User: The target is a YCII-related domain-containing protein from a Nitrososphaeria archaeon.

Target sequence: MGMEQHYYVVILEPVGDQSEAAKHRAEHLAYLEEQKRRGKLLLGGRFTDGSGGMYILLVSDRTEAEEIANKDPYCRLGFRAPKIKEWERTF

Starting antibody Fv: VH: EVQLEESGPELVRPGTSVKISCKASGYTSDTLKIGWVKQRPGHGFEWIGDIYVGYGSATNNEKFRGKAILTADTSSSTAYMQLSSLTSEDSAVYFCARRNLIILGFDYWGQGTSVTVSS VL: DIVLTQAAFSNPVTLGASASISCRSSKSLVANNGVNLLYWYLQKPGQSPQLLIYQASNRASGAPDRFSGSGSGTDFTLRISRVEAEDVGVYYCAQNTERPDTFGGGTKLEIK

Computed backbone of the complex, before any changes:
Amino acid sequence: MGMEQHYYVVILEPVGDQSEAAKHRAEHLAYLEEQKRRGKLLLGGRFTDGSGGMYILLVSDRTEAEEIANKDPYCRLGFRAPKIKEWERTF
Amino acid sequence: EVQLEESGPELVRPGTSVKISCKASGYTSDTLKIGWVKQRPGHGFEWIGDIYVGYGSATNNEKFRGKAILTADTSSSTAYMQLSSLTSEDSAVYFCARRNLIILGFDYWGQGTSVTVSS
Amino acid sequence: DIVLTQAAFSNPVTLGASASISCRSSKSLVANNGVNLLYWYLQKPGQSPQLLIYQASNRASGAPDRFSGSGSGTDFTLRISRVEAEDVGVYYCAQNTERPDTFGGGTKLEIK
Repeated sequence: MGMEQHYYVVILEPVGDQSEAAKHRAEHLAYLEEQKRRGKLLLGGRFTDGSGGMYILLVSDRTEAEEIANKDPYCRLGFRAPKIKEWERTF
Repeated sequence: EVQLEESGPELVRPGTSVKISCKASGYTSDTLKIGWVKQRPGHGFEWIGDIYVGYGSATNNEKFRGKAILTADTSSSTAYMQLSSLTSEDSAVYFCARRNLIILGFDYWGQGTSVTVSS
Repeated sequence: DIVLTQAAFSNPVTLGASASISCRSSKSLVANNGVNLLYWYLQKPGQSPQLLIYQASNRASGAPDRFSGSGSGTDFTLRISRVEAEDVGVYYCAQNTERPDTFGGGTKLEIK
């Protein structure tokens, strides 16, 4: 039983003071690793200029992408705001 | 590239504890993740757990709950594993290995630490 | 726990011949994105394990190109073309699809 899946780019934009976010980085990494093991996160990482990060999801629809992004500890605790765009992979 | 140096062999008595170390050097980052694996003849390899060294955050195999405690020292990039209430079943070679977060496999391995539990 | 099954010994091979090593999983190893979280490690005599193949079919950095992996779901194969003396050792499959990580029992490569 296969489900059609779609790509979503999630950009995690910093919200306010980031000084407390560092205390939660291990939770954030563990969350992303689990999504990667499940095959729902394809790529993820930090921008080298310190302006946040991004990941690419492969999931069934936008609702699922939003659920994953909002459950990210960084987003759930208010340190990042997820900006989500559906993306058509060409390469 | 990363190099992992484990502490030396241990000869210990039943009922005691031992703590072995795994020091990472070379190119490392705050996402460094070290796994621990037990090897015994006739039992193959058993995964004990992983730890994010920069944060001291561990995930353990439930089979080793109460037996193995994973900790880390972020300033020295060193992972530790403490084995408690030692029995002959704990005699093994213990490897540390880096879990590569891109491929999710163990791509660099320490040399192994032999633990022998004897009366 | 996912059980990975390997035969303890390969068929003995002559130098320069091909060898195949099988790994069977008790449960599918395929993730949502179609990737099989199956890994092959070689432990040469007296040495630590080294990663040869990741995610079923990708050669790890430093692995000779005569090593290849194939398979999907529950059945996986490591193939060694043109076996060399330094290929002697025990080959283990391992999975990271479900915790705990588990390893096969290992297959010893023998050269006749």

All structures and binding effects here are computed predictions, not measurements.

Numbering each chain sequentially, would you expect light-chain asparagine 32 to glutamine to destabilise the complex?

Model: No, predicted stability stays about the same. Asn32, in CDR-L1, hydrogen-bonds to the target's Gln5 and the backbones of Arg38, Gly39 and Leu58, and packs against Gly39 and Lys40. The longer glutamine keeps the backbone bonds with Gln5 and Arg38 and the Lys40 contact, which apparently suffices. The starting design remains the running best.

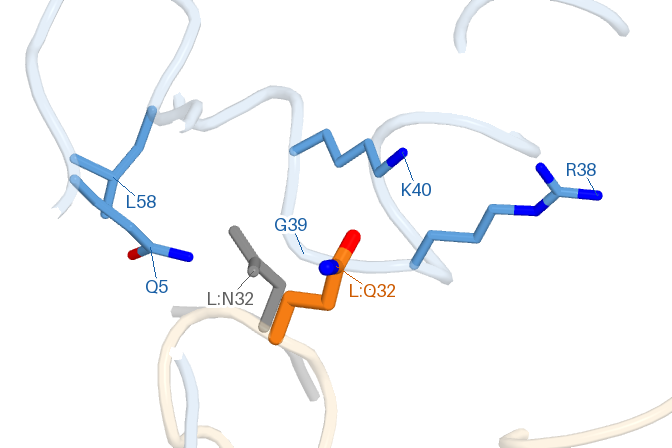
Light-chain asparagine 32 to glutamine, with the old side chain gray, the new one orange, and target Gln5, Arg38, Gly39, Lys40 and Leu58 blue. In every panel, a dashed line is a polar contact in that particular model; a bond that most other predictions lack is treated as absent in the text.

User: What is the net effect on binding of light-chain asparagine 32 to tryptophan?

Model: A large predicted loss. The model finds no reliable way to dock this candidate. A bulky indole probably cannot fit against the target backbone where either amide could.

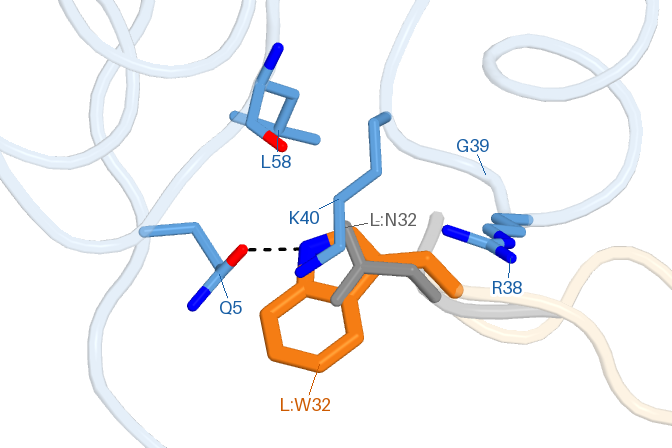
Light-chain asparagine 32 to tryptophan, with target Gln5, Arg38, Gly39, Lys40 and Leu58.

User: What do heavy-chain aspartate 30 to tryptophan and light-chain leucine 37 to threonine together do to the strength of the complex?

Model: They are predicted to weaken it greatly, leaving its geometry uncertain. Asp30, in CDR-H1, forms salt bridges with the target's Arg25 and Arg46, while Leu37, in CDR-L1, rests against the target's Arg37. Losing the negative charge is a plausible cause, but the two effects cannot be separated.

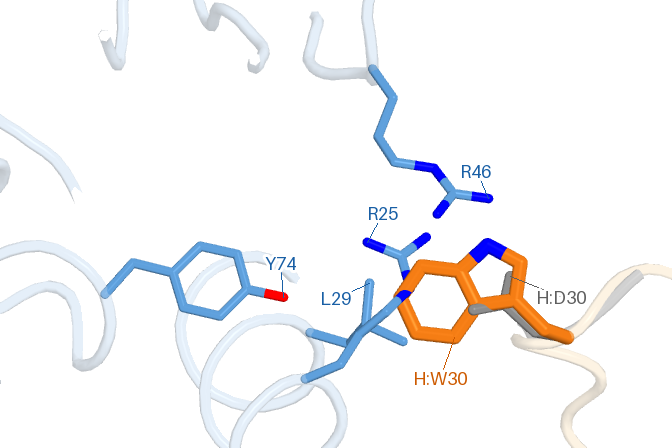
Heavy-chain aspartate 30 to tryptophan, laid onto the earlier pose, with target Arg25, Leu29, Arg46 and Tyr74.

User: Is pairing light-chain asparagine 32 to glutamate with light-chain asparagine 33 to isoleucine harmful or helpful?

Model: Harmful, by prediction. Glu32 gains a salt bridge with the target's Lys40 but loses the hydrogen bonds to Gln5, Gly39 and Leu58. Ile33 contacts the target's Gln5, Gly39 and Leu58, whereas Asn33 lay against Gly39 and Leu42. The new charge pair seemingly fails to repay the disruption to this loop.

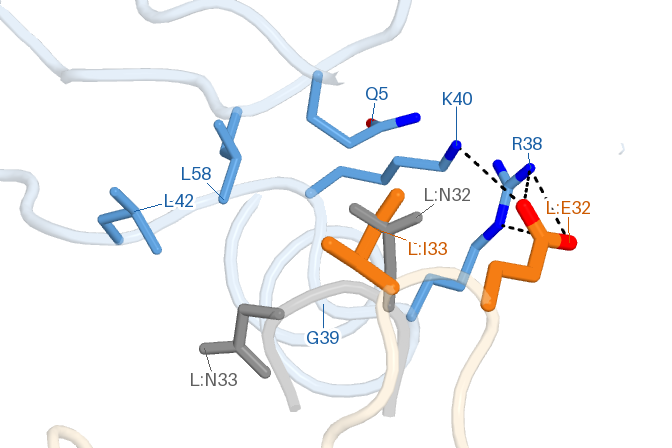
Light-chain asparagine 32 to glutamate and asparagine 33 to isoleucine, with target Gln5, Arg38, Gly39, Lys40, Leu42 and Leu58.

User: True or false: heavy-chain tyrosine 55 to tryptophan would favor binding.

Model: False; it is expected to disfavor binding strongly, and no dependable pose emerges. Tyr55, in CDR-H2, hydrogen-bonds to the target's Arg25 and lies against Arg25 and Ala26 on a helix. Tryptophan is still aromatic, but its wider ring and missing hydroxyl may spoil that fit.

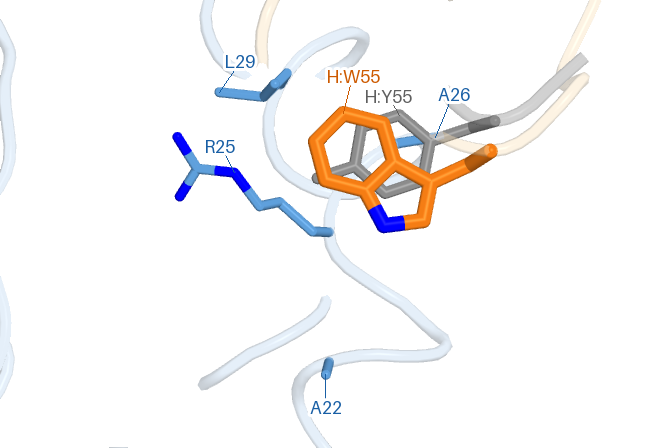
Heavy-chain tyrosine 55 to tryptophan, with target Ala22, Arg25, Ala26 and Leu29.

User: Would heavy-chain tyrosine 52 to isoleucine, plus light-chain asparagine 33 to lysine, hurt how this binder sticks?

Model: Yes, it is predicted to hurt badly, with no settled placement on the target. Tyr52, in CDR-H2, packs against the target's Leu29 and hydrogen-bonds to Glu33. Isoleucine lacks its flat ring, and the new lysine adds positive charge near a basic stretch of the target. Either could be responsible.

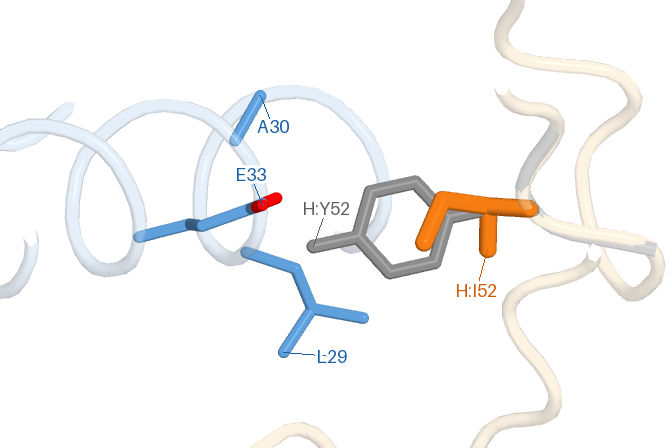
Heavy-chain tyrosine 52 to isoleucine, laid onto the earlier pose, with target Leu29, Ala30 and Glu33.

User: Would you expect heavy-chain serine 57 to glutamate to destabilise the complex?

Model: No, computed stability is essentially unchanged. Ser57, in CDR-H2, only grazes the target's Ala26. Glutamate makes fuller contact there but finds no partner for its charge, suggesting a peripheral position. The running best stays as it is.

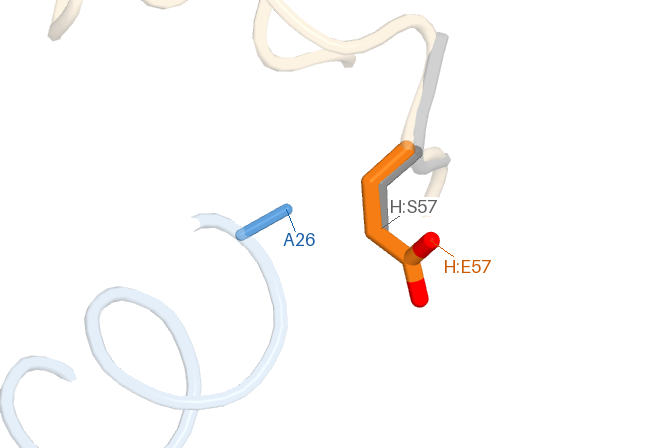
Heavy-chain serine 57 to glutamate, with target Ala26.

User: What is the net effect of heavy-chain leucine 104 to histidine?

Model: A large loss in predicted binding, with no trustworthy model of the complex. Leu104, in CDR-H3, sits against the target's Lys36 and Arg37. Although charged at their tips, these residues have long hydrocarbon stems, which probably suit leucine better than a polar ring.

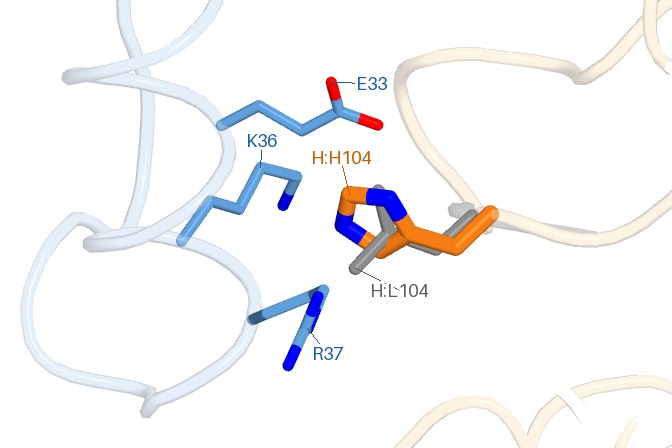
Heavy-chain leucine 104 to histidine, with target Glu33, Lys36 and Arg37.

User: What does heavy-chain aspartate 30 to asparagine do to the strength of the complex?

Model: It weakens the modelled complex. The salt bridges to the target's Arg25 and Arg46 vanish, leaving a faint touch on Arg46, and a new contact between heavy-chain Tyr55 and the target's Leu29 does not compensate. Since asparagine is nearly the same shape as aspartate, the charge appears to be what matters.

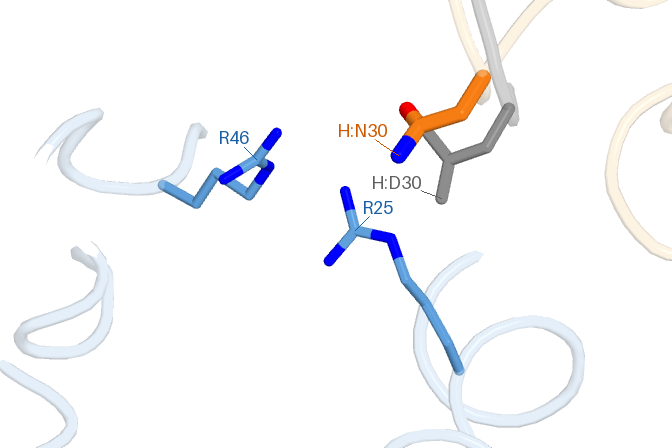
Heavy-chain aspartate 30 to asparagine, with target Arg25 and Arg46.

User: Is light-chain leucine 37 to asparagine harmful or helpful?

Model: Helpful, the prediction says. Where leucine simply leaned on the target's Arg37, asparagine hydrogen-bonds to that residue's backbone. Light-chain Asn33 also gains a backbone-to-backbone bond with the target's Gly39. An amide seems well suited to the end of this helix, where backbone groups are available for pairing. This candidate becomes the running best.

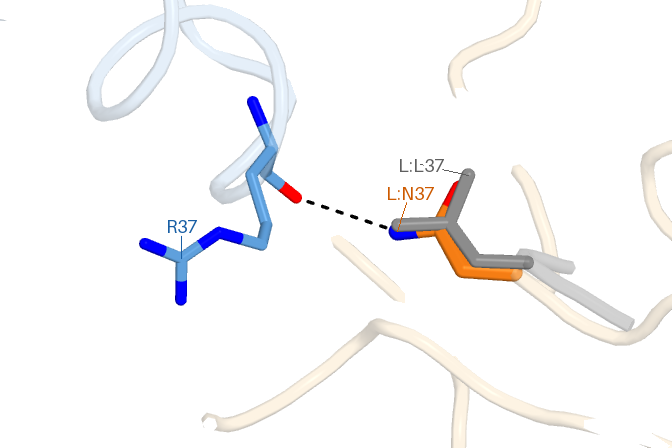
Light-chain leucine 37 to asparagine, with target Arg37.

User: True or false: heavy-chain tyrosine 52 to proline with heavy-chain arginine 99 to asparagine would favor binding.

Model: False; predicted binding declines. Pro52 makes no lasting contact, giving up the target's Leu29 and Glu33, while CDR-H3 position 99 only skims Glu33 before and after. Heavy-chain Thr31 also loses the target's Leu29, and heavy-chain Tyr55 its bond to Arg25. The losses cluster around the missing ring, though neither mutation is isolated.

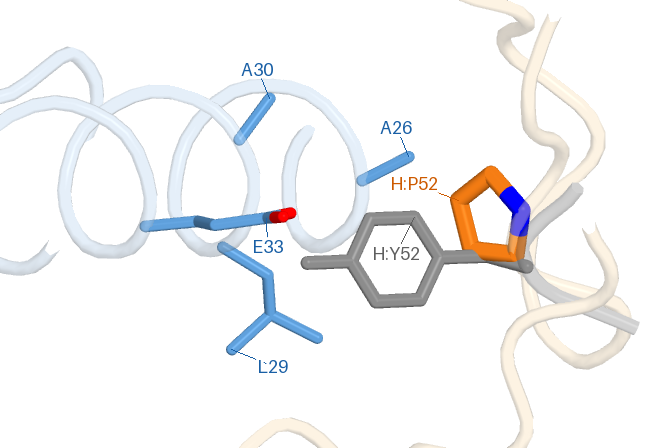
Heavy-chain tyrosine 52 to proline, with target Ala26, Leu29, Ala30 and Glu33.

User: Would heavy-chain tyrosine 52 to arginine hurt how the binder sticks?

Model: Yes, severely, according to the model, which cannot place this candidate with confidence. Arginine might in principle pair with the target's Glu33, but a flexible, charged side chain is probably a poor substitute for a ring against Leu29.

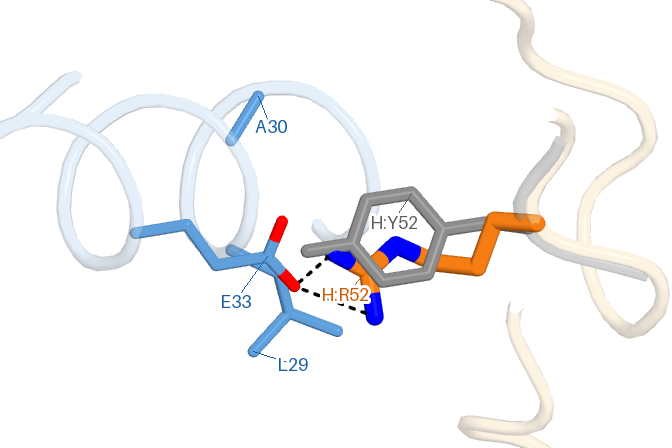
Heavy-chain tyrosine 52 to arginine, with target Leu29, Ala30 and Glu33.

User: Would you expect heavy-chain tyrosine 52 to phenylalanine, with light-chain threonine 97 to serine, to destabilise the complex?

Model: No, the complex is predicted to be stabilised. Phe52 gives up the hydrogen bond to the target's Glu33 but packs against both Leu29 and Ala30, and heavy-chain Leu104 gains contact with Glu33. Light-chain position 97, in CDR-L3, just brushes the target's Arg37 either way. The ring at 52 thus seems more important than its hydroxyl, although the gain belongs to the pair. Both mutations enter the running best.

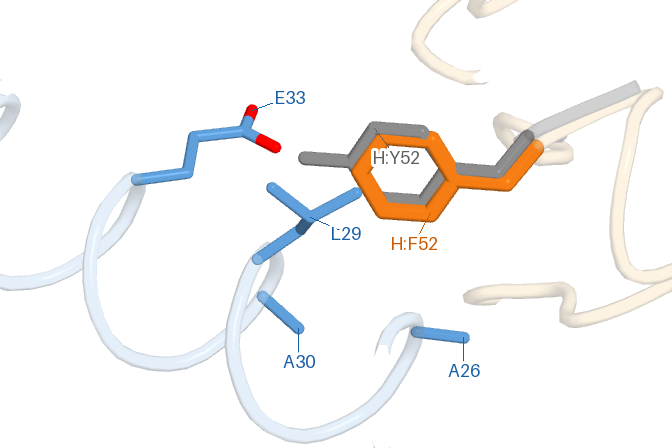
Heavy-chain tyrosine 52 to phenylalanine, with target Ala26, Leu29, Ala30 and Glu33.

User: What is the net effect of heavy-chain leucine 101 to alanine?

Model: A net loss in computed binding. Leu101, in CDR-H3, has only glancing contact with the target's Glu33 and Lys36, and alanine retains that with Lys36. However, heavy-chain Ile102 loses its backbone bond to Lys36, and light-chain Asn33 comes off the target's Leu42. Leucine may help hold the loop in position.

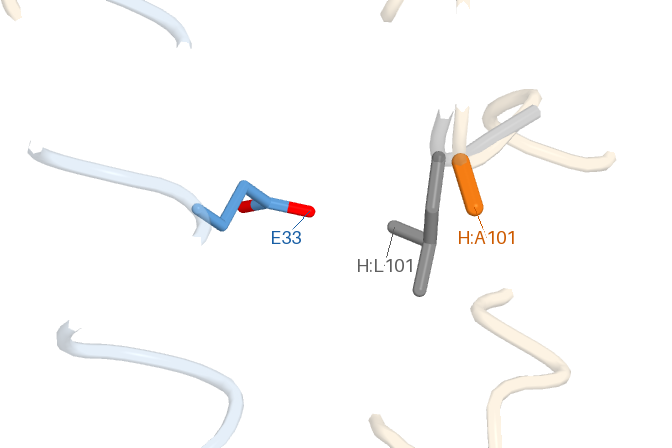
Heavy-chain leucine 101 to alanine, with target Glu33.

User: What does light-chain arginine 99 to aspartate do to the strength of the complex?

Model: It sharply weakens the predicted complex. This CDR-L3 arginine sits near the target's Arg37, so reversing its charge looks attractive. Yet the binder adopts a different pose, with Asp99 forming salt bridges to the target's Arg38 and Lys71. The contacts do not explain why the original arrangement is lost.

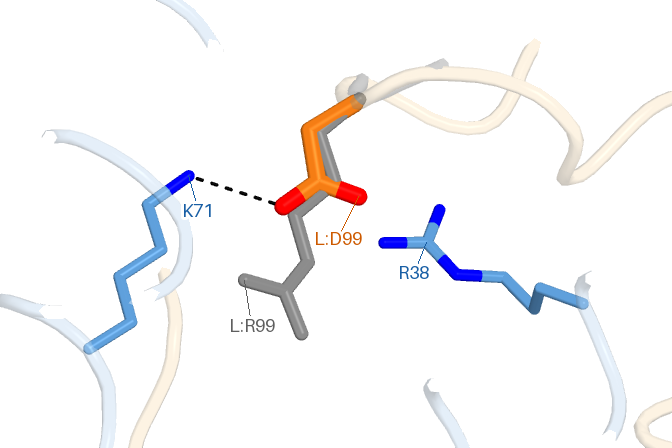
Light-chain arginine 99 to aspartate, with the old binder laid onto the new pose and target Arg38 and Lys71 shown.

User: Is heavy-chain tyrosine 55 to arginine harmful or helpful?

Model: Very harmful, as modelled. Arg55 keeps contact with the target's Ala26 but abandons Arg25, instead touching Ala22 and bonding to its backbone. Light-chain Asn33 also loses its backbone bond with the target's Gly39. Charge repulsion may contribute, but since tryptophan also fares poorly, the site seems to favor tyrosine's particular shape and hydroxyl.

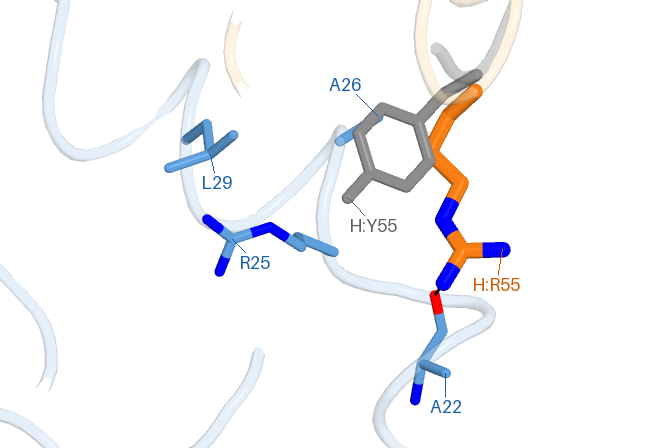
Heavy-chain tyrosine 55 to arginine, with target Ala22, Arg25, Ala26 and Leu29.

User: True or false: heavy-chain arginine 99 to alanine with heavy-chain leucine 101 to phenylalanine would favor binding.

Model: False; it is predicted to disfavor binding. Phe101 gains packing against the target's Leu29 and Glu33, while Ala99 falls out of contact. Heavy-chain Lys33 stops packing on Glu33, and heavy-chain Asp50 is no longer close to that like charge. Heavy-chain Ile102 again loses its bond to the target's Lys36, hinting that a disturbed CDR-H3 outweighs the gains.

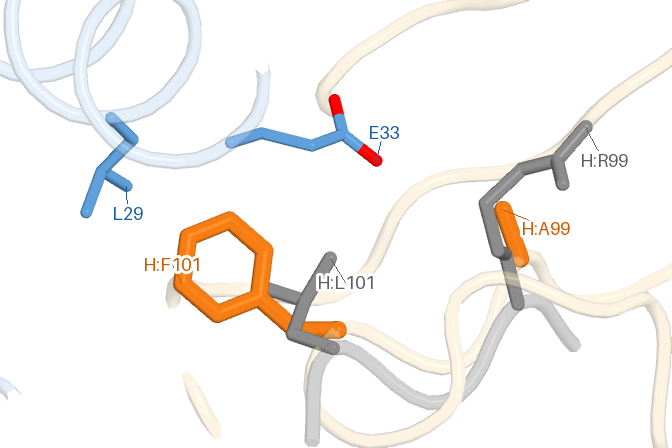
Heavy-chain leucine 101 to phenylalanine and arginine 99 to alanine, with target Leu29 and Glu33.

User: Would heavy-chain arginine 99 to tryptophan hurt how the binder sticks?

Model: No, it is expected to help. Arginine hardly reached the target's Glu33, whereas tryptophan hydrogen-bonds to it, presumably through its ring NH. Glu33 also gains packing from heavy-chain Leu101 and a salt bridge from light-chain Arg99. It loses packing from heavy-chain Lys33 and Leu104, but is no longer close to the negative heavy-chain Asp50. The rigid ring may organise better partners around this glutamate. This candidate becomes the running best.

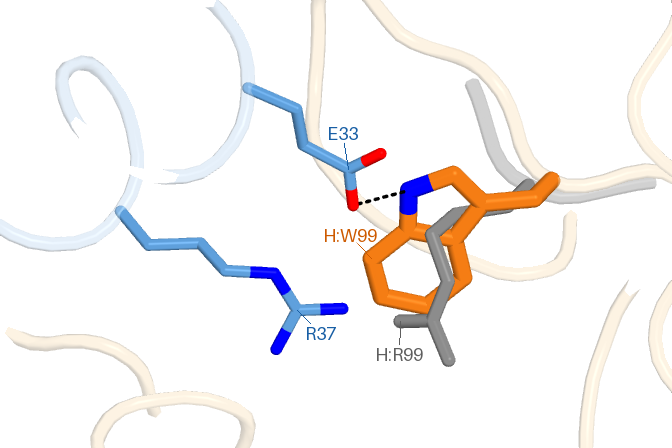
Heavy-chain arginine 99 to tryptophan, with target Glu33 and Arg37.

User: Which design is best overall?

Model: That last candidate, which has a confidently modelled interface and far better predicted binding than the start. It carries heavy-chain tyrosine 52 to phenylalanine and arginine 99 to tryptophan, plus light-chain leucine 37 to asparagine and threonine 97 to serine.

Final sequence: VH: EVQLEESGPELVRPGTSVKISCKASGYTSDTLKIGWVKQRPGHGFEWIGDIFVGYGSATNNEKFRGKAILTADTSSSTAYMQLSSLTSEDSAVYFCARWNLIILGFDYWGQGTSVTVSS VL: DIVLTQAAFSNPVTLGASASISCRSSKSLVANNGVNNLYWYLQKPGQSPQLLIYQASNRASGAPDRFSGSGSGTDFTLRISRVEAEDVGVYYCAQNSERPDTFGGGTKLEIK

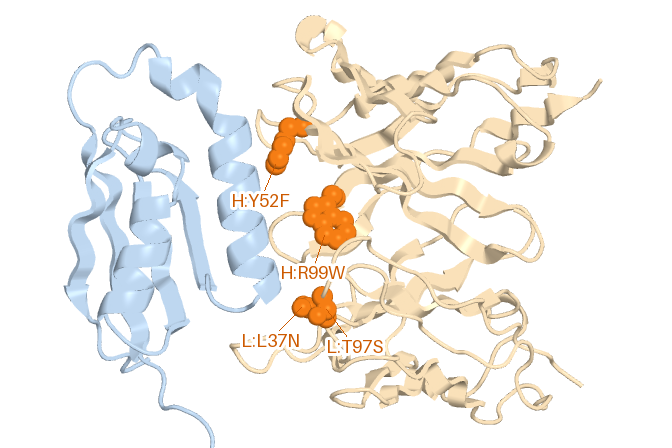
The final complex, with the target pale blue, the binder pale orange, and side chains that differ from the start as orange spheres.

User: What does this target want from a binder?

Model: The predictions favor following the target's helical face from Arg25 to Arg38 and into the loop beyond. In the heavy chain, that means a negative Asp30 for the target's Arg25 and Arg46, Tyr55 against Arg25 and Ala26, and a phenyl ring at 52 over Leu29 and Ala30. Leucines at 101 and 104 supply nonpolar packing, while Ile102 bonds through its backbone to the target's Lys36.

The target's Glu33 is best served by hydrogen-bond donors and positive charges: heavy-chain Trp99 and Lys33, and light-chain Arg99, which also pairs with Glu34. The target's Arg37 meets light-chain Asn96 and Asp101, and the backbone from Arg37 to Gly39 suits small amides at light-chain 32, 33 and 37.

The predictions argue against tryptophan at light-chain 32, tryptophan or arginine at heavy-chain 55, arginine at heavy-chain 52, histidine at heavy-chain 104, shrinking heavy-chain Leu101 and neutralising heavy-chain Asp30. They also disfavor reversing the charge of light-chain Arg99, where the new salt bridges come at the cost of the pose.